# Reading a minibinder's interface with a DUF4019 domain-containing protein

This site on a DUF4019 domain-containing protein asks for two kinds of chemistry at once. It offers a patch of aliphatic and aromatic side chains to cover, and next to it a strand edge with backbone groups to pair and alternating charges to accommodate. All structures and binding effects here are computed predictions, not measurements.

Target: MEYLGSGPIDWLCSAEAFLALVDRDDWAASWQATHKSFQLLNTVDWWAKASEGVRGRVGKPITRRLEKVDFTPAPPNGYWTVTFKARYAKAGDVTETLQMASEDGGWKVTAITVE

Starting binder, 85 residues: MDIYKELSKFRPVMVELDGERVIMLLVDSFEDLMEAAEAAQEVVKKYKDDPEILRGIKLLVEDKNGKTYYNVFIYPKDKKLFEIQ

The predicted pose of the binder on its target:
Amino acid sequence: MEYLGSGPIDWLCSAEAFLALVDRDDWAASWQATHKSFQLLNTVDWWAKASEGVRGRVGKPITRRLEKVDFTPAPPNGYWTVTFKARYAKAGDVTETLQMASEDGGWKVTAITVE
Amino acid sequence: MDIYKELSKFRPVMVELDGERVIMLLVDSFEDLMEAAEAAQEVVKKYKDDPEILRGIKLLVEDKNGKTYYNVFIYPKDKKLFEIQ
């Protein structure tokens, strides 16, 4: 409970909380959890349609395990990049990478890639 | 602060990344992910105003002998820092 969203390791907990929403196909909630910069560039409707397309191609999530974390110092507060090794029902093994940027004293997803 | 003296506190370790051998400075190794993440965050907090020290942090997951380790490194951007010693 203490590790979800507001713990001392906010960037890691926020990344995992975001992925939990995506895993349930909750496109509206996952979009709400993203950084303002992501929301400015991507409407919730676009995010839902893009995400439905990706889910259709990769299938349902099966497992996920942390592979690595990188911190990159850059204004204003740096970026944490969290990389997972994941397995999906149709796509098999993929790499999921989330970039976390600071917002209002916390960290939120500002980019996500699946490859 | 003497940046080279400060960096010498960390042990250089050879790590293979994408088929290349890279030397990184080990901060510590942990069996618990949250302890490793906290250590990485503390290094950022400690050196946030010293860009020569804080060039990047890398946390790598390693499986060895049936156990999982979380290794925290300072990632050297300029390997000439190792040649001044």

The binder's helix 2 lies across target I9, W11, L12 and W80, while its strand 3 pairs with the target strand running from R65 to F71. Each variant is built on and compared with the best design so far, called the reference.

## 1. L33->E

Binder L33, in helix 2, rests against target L12 and L66. For the L33->E variant, we'd expect stronger binding than the starting design's, so it becomes the reference.

E33 still touches target L12, while binder M34 moves from target I9 to C13 and binder Q41 gains a hydrogen bond to target W80. The helix may sit better, but the contacts don't really explain the gain, since E33 also brings a negative charge near target E16.

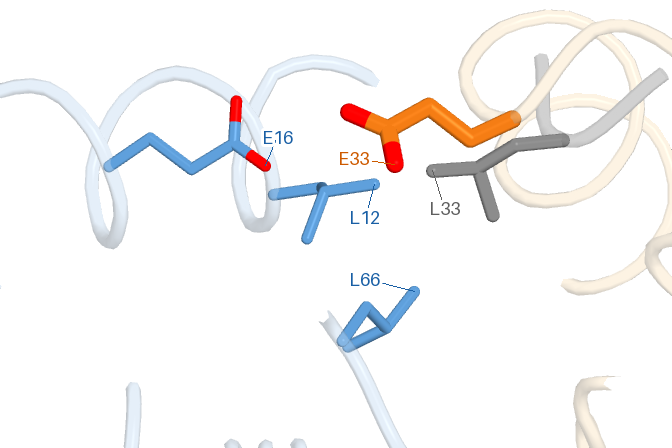
L33->E beside target L12, E16 and L66, with the old side chain gray, the new one orange and target residues blue. Only one of the repeated predictions is pictured each time, with dashes for its possible hydrogen bonds; a bond that most other predictions lack is treated as absent in the text.

## 2. L59->W

Binder L59, in strand 3, touches target V69 and pairs with its backbone. The change to tryptophan sharply decreases predicted affinity.

No reliable bound arrangement emerges. An indole is probably too bulky for a position where the backbones must meet.

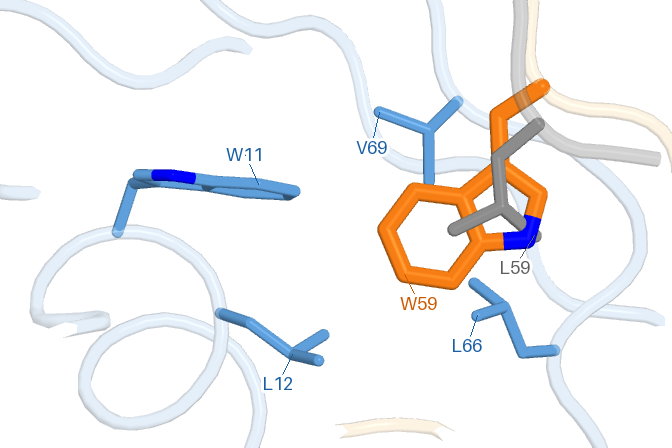
L59->W with target W11, L12, L66 and V69.

## 3. E38->M, L54->N, L59->F

Binder E38 in helix 2 grazes target I9, binder L54 in helix 3 contacts target F71 and P73, and binder L59 lies against target V69. With these mutations, modelled binding comes out weaker than the reference's.

M38 settles against target I9, and F59 keeps the backbone pairing while reaching target L66. N54, however, only brushes target P73. Lost coverage there could be the cost, but no mutation is isolated.

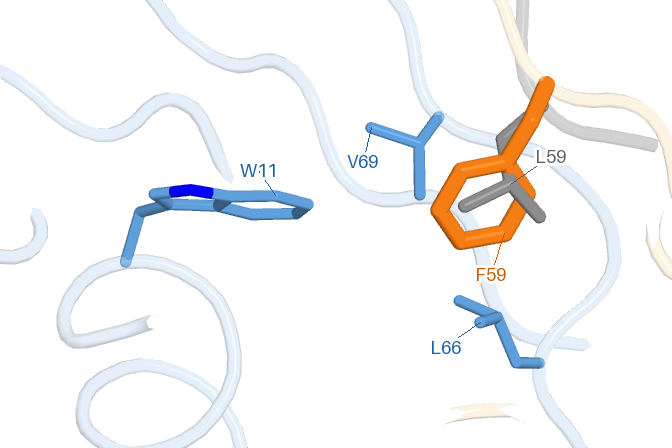
L59->F with target W11, L66 and V69.

## 4. K58->S

Binder K58, in strand 3, forms a salt bridge with target D70. Against the reference, the computed outcome of K58->S is strongly negative for binding.

The variant has no dependable docked position. Serine is short and neutral, so the missing ion pair is a likely cause.

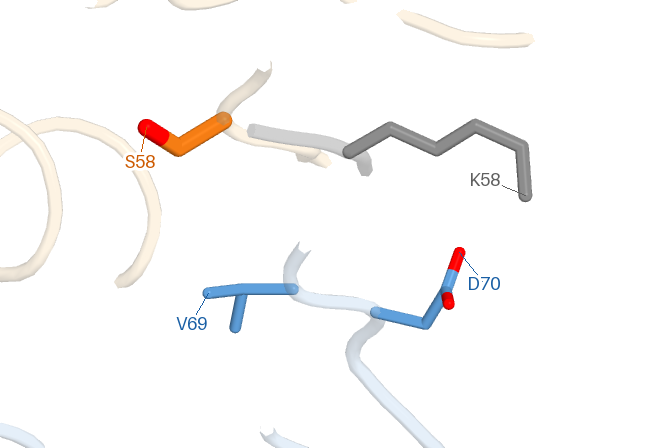
K58->S laid onto the earlier design's pose, with target V69 and D70.

## 5. A40->L

Binder A40, in helix 2, touches target W80. For the leucine variant, the predicted strength of binding grows, and it becomes the reference.

L40 reaches target W11 and V69 as well as W80, apparently filling hydrophobic space that a methyl group leaves open. Elsewhere, binder D18 gains a salt bridge with target K68, and binder M34 returns to target I9.

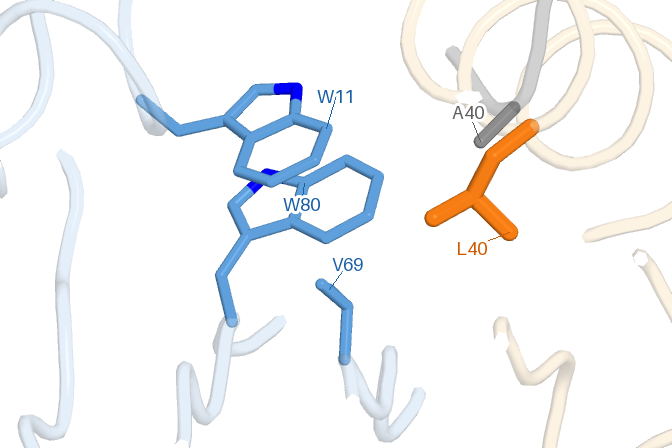
A40->L with target W11, V69 and W80.

## 6. L60->E

Binder L60, in strand 3, leans on target K68. The modelled grip of the L60->E variant loosens drastically.

No convincing complex forms, even though glutamate beside lysine sounds attractive. Leucine may be supplying a nonpolar surface for the lysine's hydrocarbon stem, which a carboxylate cannot replace.

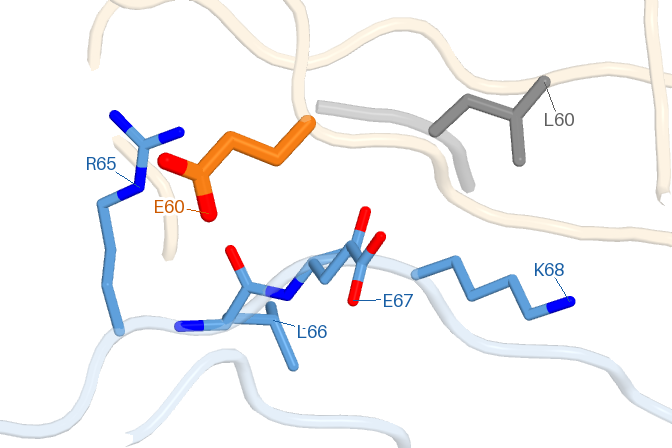
L60->E laid onto the earlier design's pose, with target R65, L66, E67 and K68.

## 7. A36->G, E38->I, L54->Q

In helix 2, binder A36 has no lasting target contact and binder E38 meets target I9. Binder L54 now only skims target P73. We'd expect this variant to bind more strongly than the reference, and all three mutations carry forward.

G36 stays out of contact, I38 lies against target I9, and Q54 covers target F71 and P73. Binder R55 also reaches target P73, although binder I57 loses its backbone hydrogen bond to target F71. Better coverage of these nonpolar residues plausibly helps, but the credit cannot be divided.

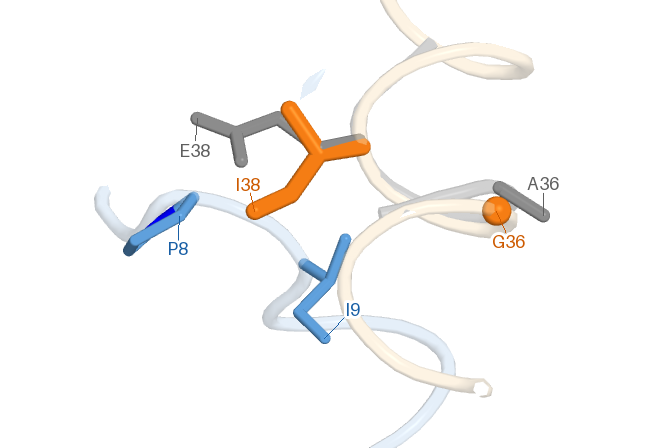
E38->I and A36->G with target P8 and I9.

## 8. K58->L

Binder K58 still pairs with target D70. Changing it to leucine greatly decreases the binder's predicted affinity.

The binder shifts. L58 now touches and backbone-pairs with target V69, binder R55 takes over target D70, and binder L40 loses target W11. This suggests the lysine's salt bridge helps keep the strands in register.

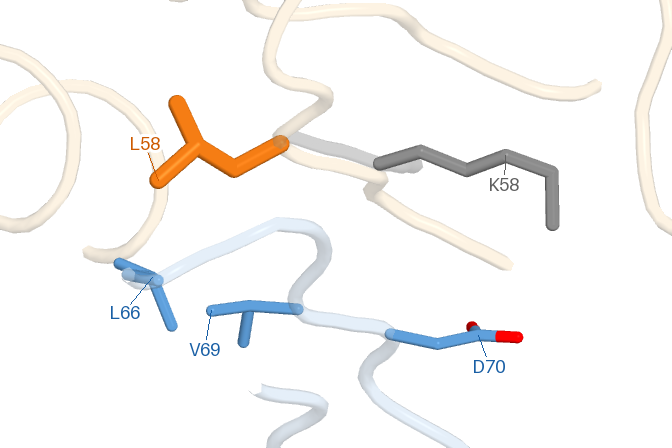
K58->L with target L66, V69 and D70.

## 9. L60->E

This mutation is now tried on the updated reference, where binder L60 still contacts target K68. Computed binding comes out far weaker.

The binder moves and E60 finds no stable partner. The salt bridge from binder D18 to target K68 disappears, as does the hydrogen bond from binder T68 to target R65. Again, charge seems a poor substitute for leucine's packing.

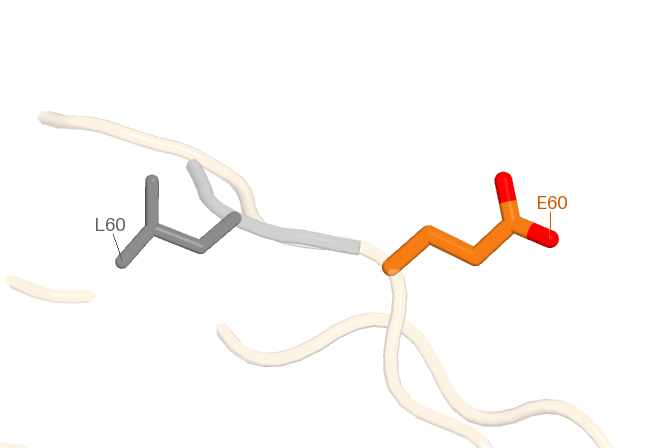
L60->E, with the old binder laid onto the new pose and no target residue close enough to draw.

## 10. F10->Y, K58->S, F82->L

Binder F10, in a loop, and F82, in helix 4, make no regular target contact, while binder K58 bridges to target D70. The computed outcome is heavily negative for binding.

No trustworthy placement is found. K58->S alone does this in variant 4, so we learn little about the other two mutations.

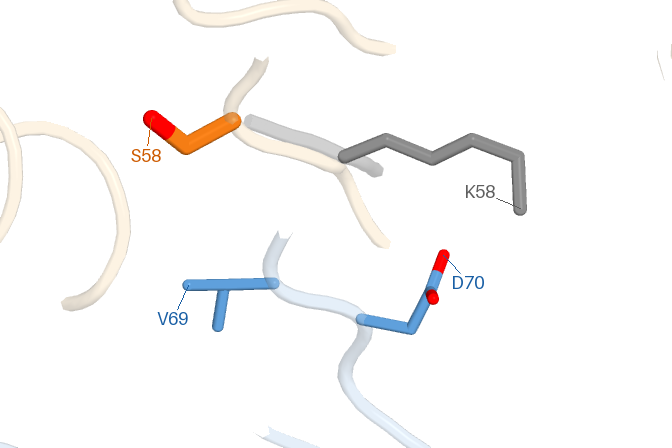
K58->S laid onto the earlier design's pose, with target V69 and D70.

## 11. D18->Y, K48->D, V61->S

Binder loop residue D18 pairs with target K68, and binder K48, also in a loop, has no consistent contact. Binder V61 in strand 3 touches target L66 and E67 and bonds to the E67 backbone. The predicted strength of binding shrinks steeply.

The complex is left without a well-defined geometry. Removing an ion pair or a strand-favoring valine could each hurt, but the effects cannot be separated.

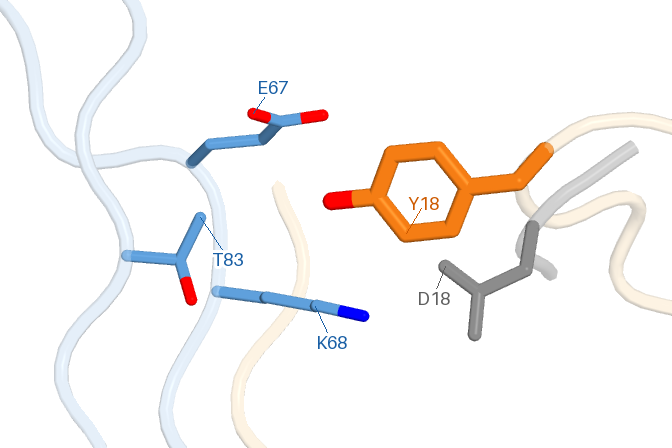
D18->Y laid onto the earlier design's pose, with target E67, K68 and T83.

## 12. A37->L

Binder A37, in helix 2, sits against target I9 and W11. The variant's modelled grip neither tightens nor loosens appreciably, so the reference stays.

L37 touches the same residues. Binder I57 regains its backbone bond to target F71, but binder I38 loses target I9 and binder E33 loses target L12. The extra bulk seems merely to trade contacts.

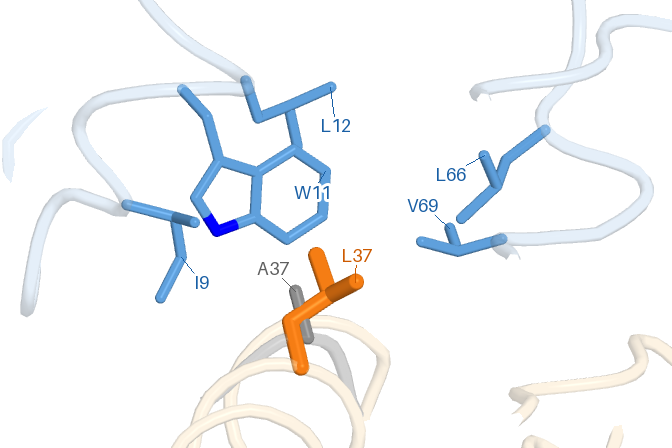
A37->L with target I9, W11, L12, L66 and V69.

## 13. K58->S

Serine is now tried alone on the current reference, replacing the binder lysine that pairs with target D70. We'd expect much weaker binding.

Once more, no credible binding mode appears. The gains made since variant 4 apparently cannot cover for this lysine.

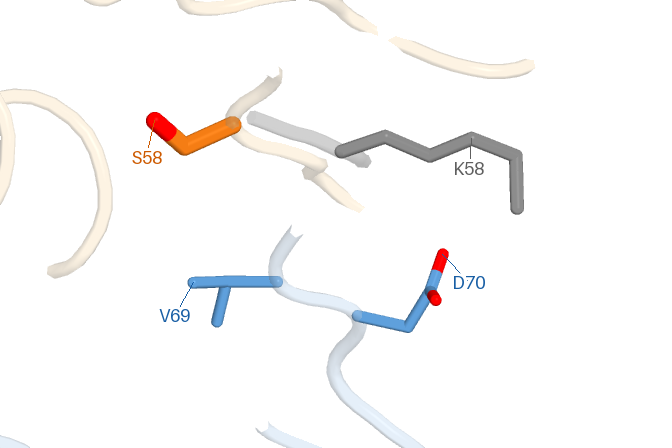
K58->S laid onto the earlier design's pose, with target V69 and D70.

## 14. A37->H, K58->R, L59->F

Binder A37 contacts target I9 and W11, binder K58 pairs with target D70, and binder L59 meets target V69. Together, the changes severely decrease predicted affinity.

The binder cannot be placed with confidence. Arginine keeps the charge, so either its shape is unsuitable or the new rings at 37 and 59 crowd the interface. This variant cannot tell us which.

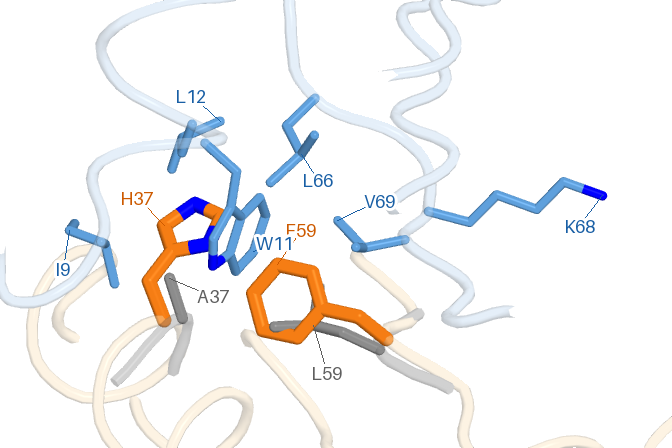
A37->H and L59->F laid onto the earlier design's pose, with target I9, W11, L12, L66, K68 and V69.

## 15. L59->R

Binder L59 holds target V69 through both side chain and backbone. With arginine, modelled binding comes out far weaker than the reference's.

There is no settled pose to inspect. Arginine probably forces charge into a nonpolar spot, and like tryptophan and phenylalanine it is larger than leucine.

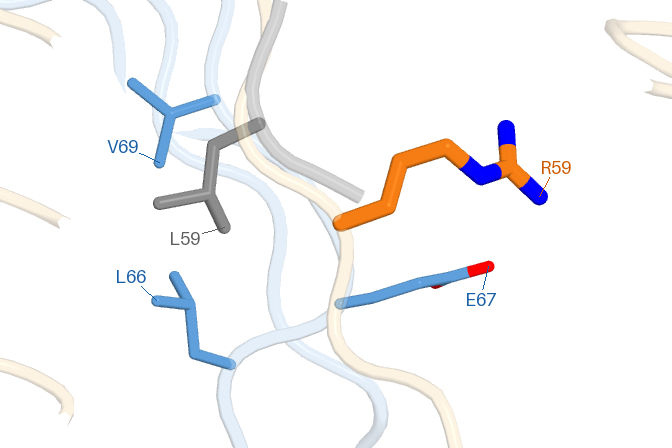
L59->R laid onto the earlier design's pose, with target L66, E67 and V69.

## 16. L40->R

Binder L40 nestles among target W11, V69 and W80. The computed outcome of L40->R is sharply negative for binding.

No reliable complex results. Arginine can stack on tryptophan, but here the cost of burying its long, charged side chain likely dominates.

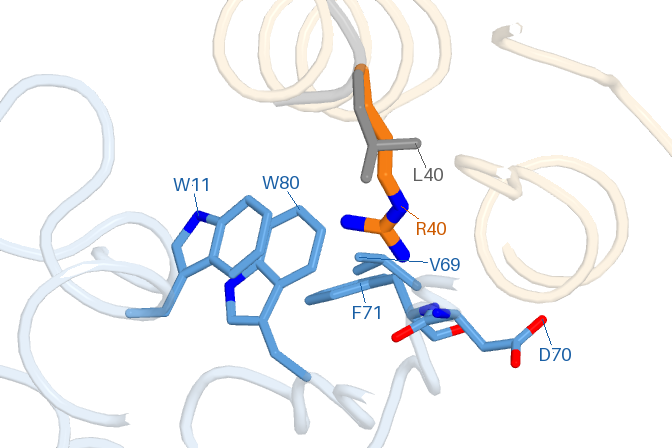
L40->R laid onto the earlier design's pose, with target W11, V69, D70, F71 and W80.

## 17. E33->L

Binder E33 touches target L12 and L66 and lies near the like charge of target E16. With leucine restored, the predicted strength of binding shrinks dramatically.

The docking becomes uncertain. This agrees with variant 1, although the contacts still don't explain the preference for glutamate.

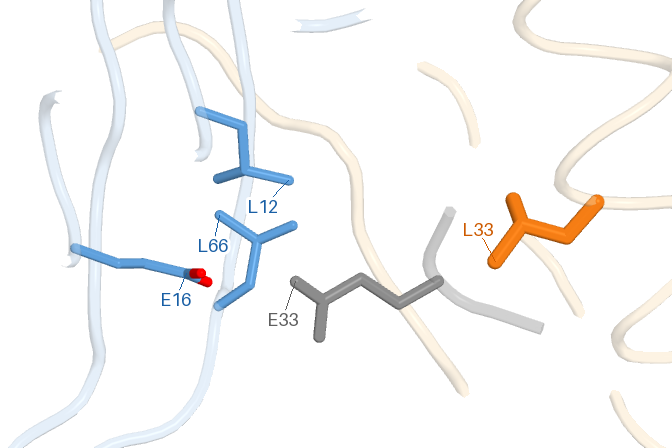
E33->L laid onto the earlier design's pose, with target L12, E16 and L66.

## What this target wants from a binder

The best design overall is variant 7, carrying L33->E, A36->G, E38->I, A40->L and L54->Q. It is predicted to bind far better than the start, with a confidently modelled interface.

Final binder: MDIYKELSKFRPVMVELDGERVIMLLVDSFEDEMEGAIALQEVVKKYKDDPEIQRGIKLLVEDKNGKTYYNVFIYPKDKKLFEIQ

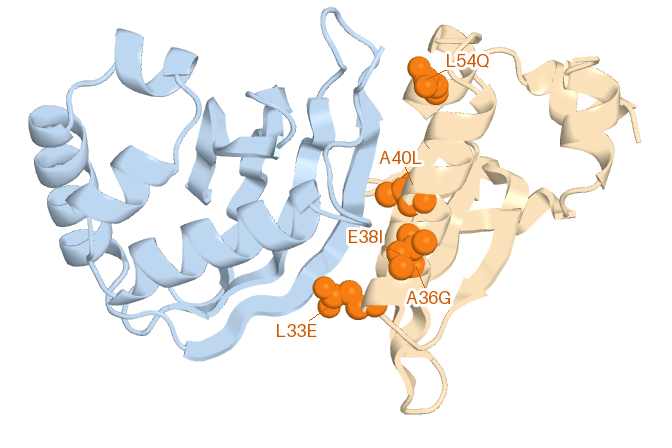
The final complex, with the target pale blue, the binder pale orange and side chains that differ from the start as orange spheres.

On binder helix 2, the predictions favor leucine at 40 to fill the space among target W11, V69 and W80, and glutamate over leucine at 33. Alanine suffices at 37. Binder Q41 hydrogen-bonds to target W11, and binder V44 covers target F71 and W80. Binder I38 against target I9 and Q54 against target F71 and P73 are supported only as a package with G36.

On strand 3, they favor lysine at 58 for target D70, and leucines at 59 and 60 for target V69 and K68. The best design also retains V61 for backbone pairing, plus salt bridges from binder D18 and D63 to target K68 and R65.

The changes predicted to cost most are serine or leucine at 58, tryptophan or arginine at 59, glutamate at 60, arginine at 40 and a return to leucine at 33.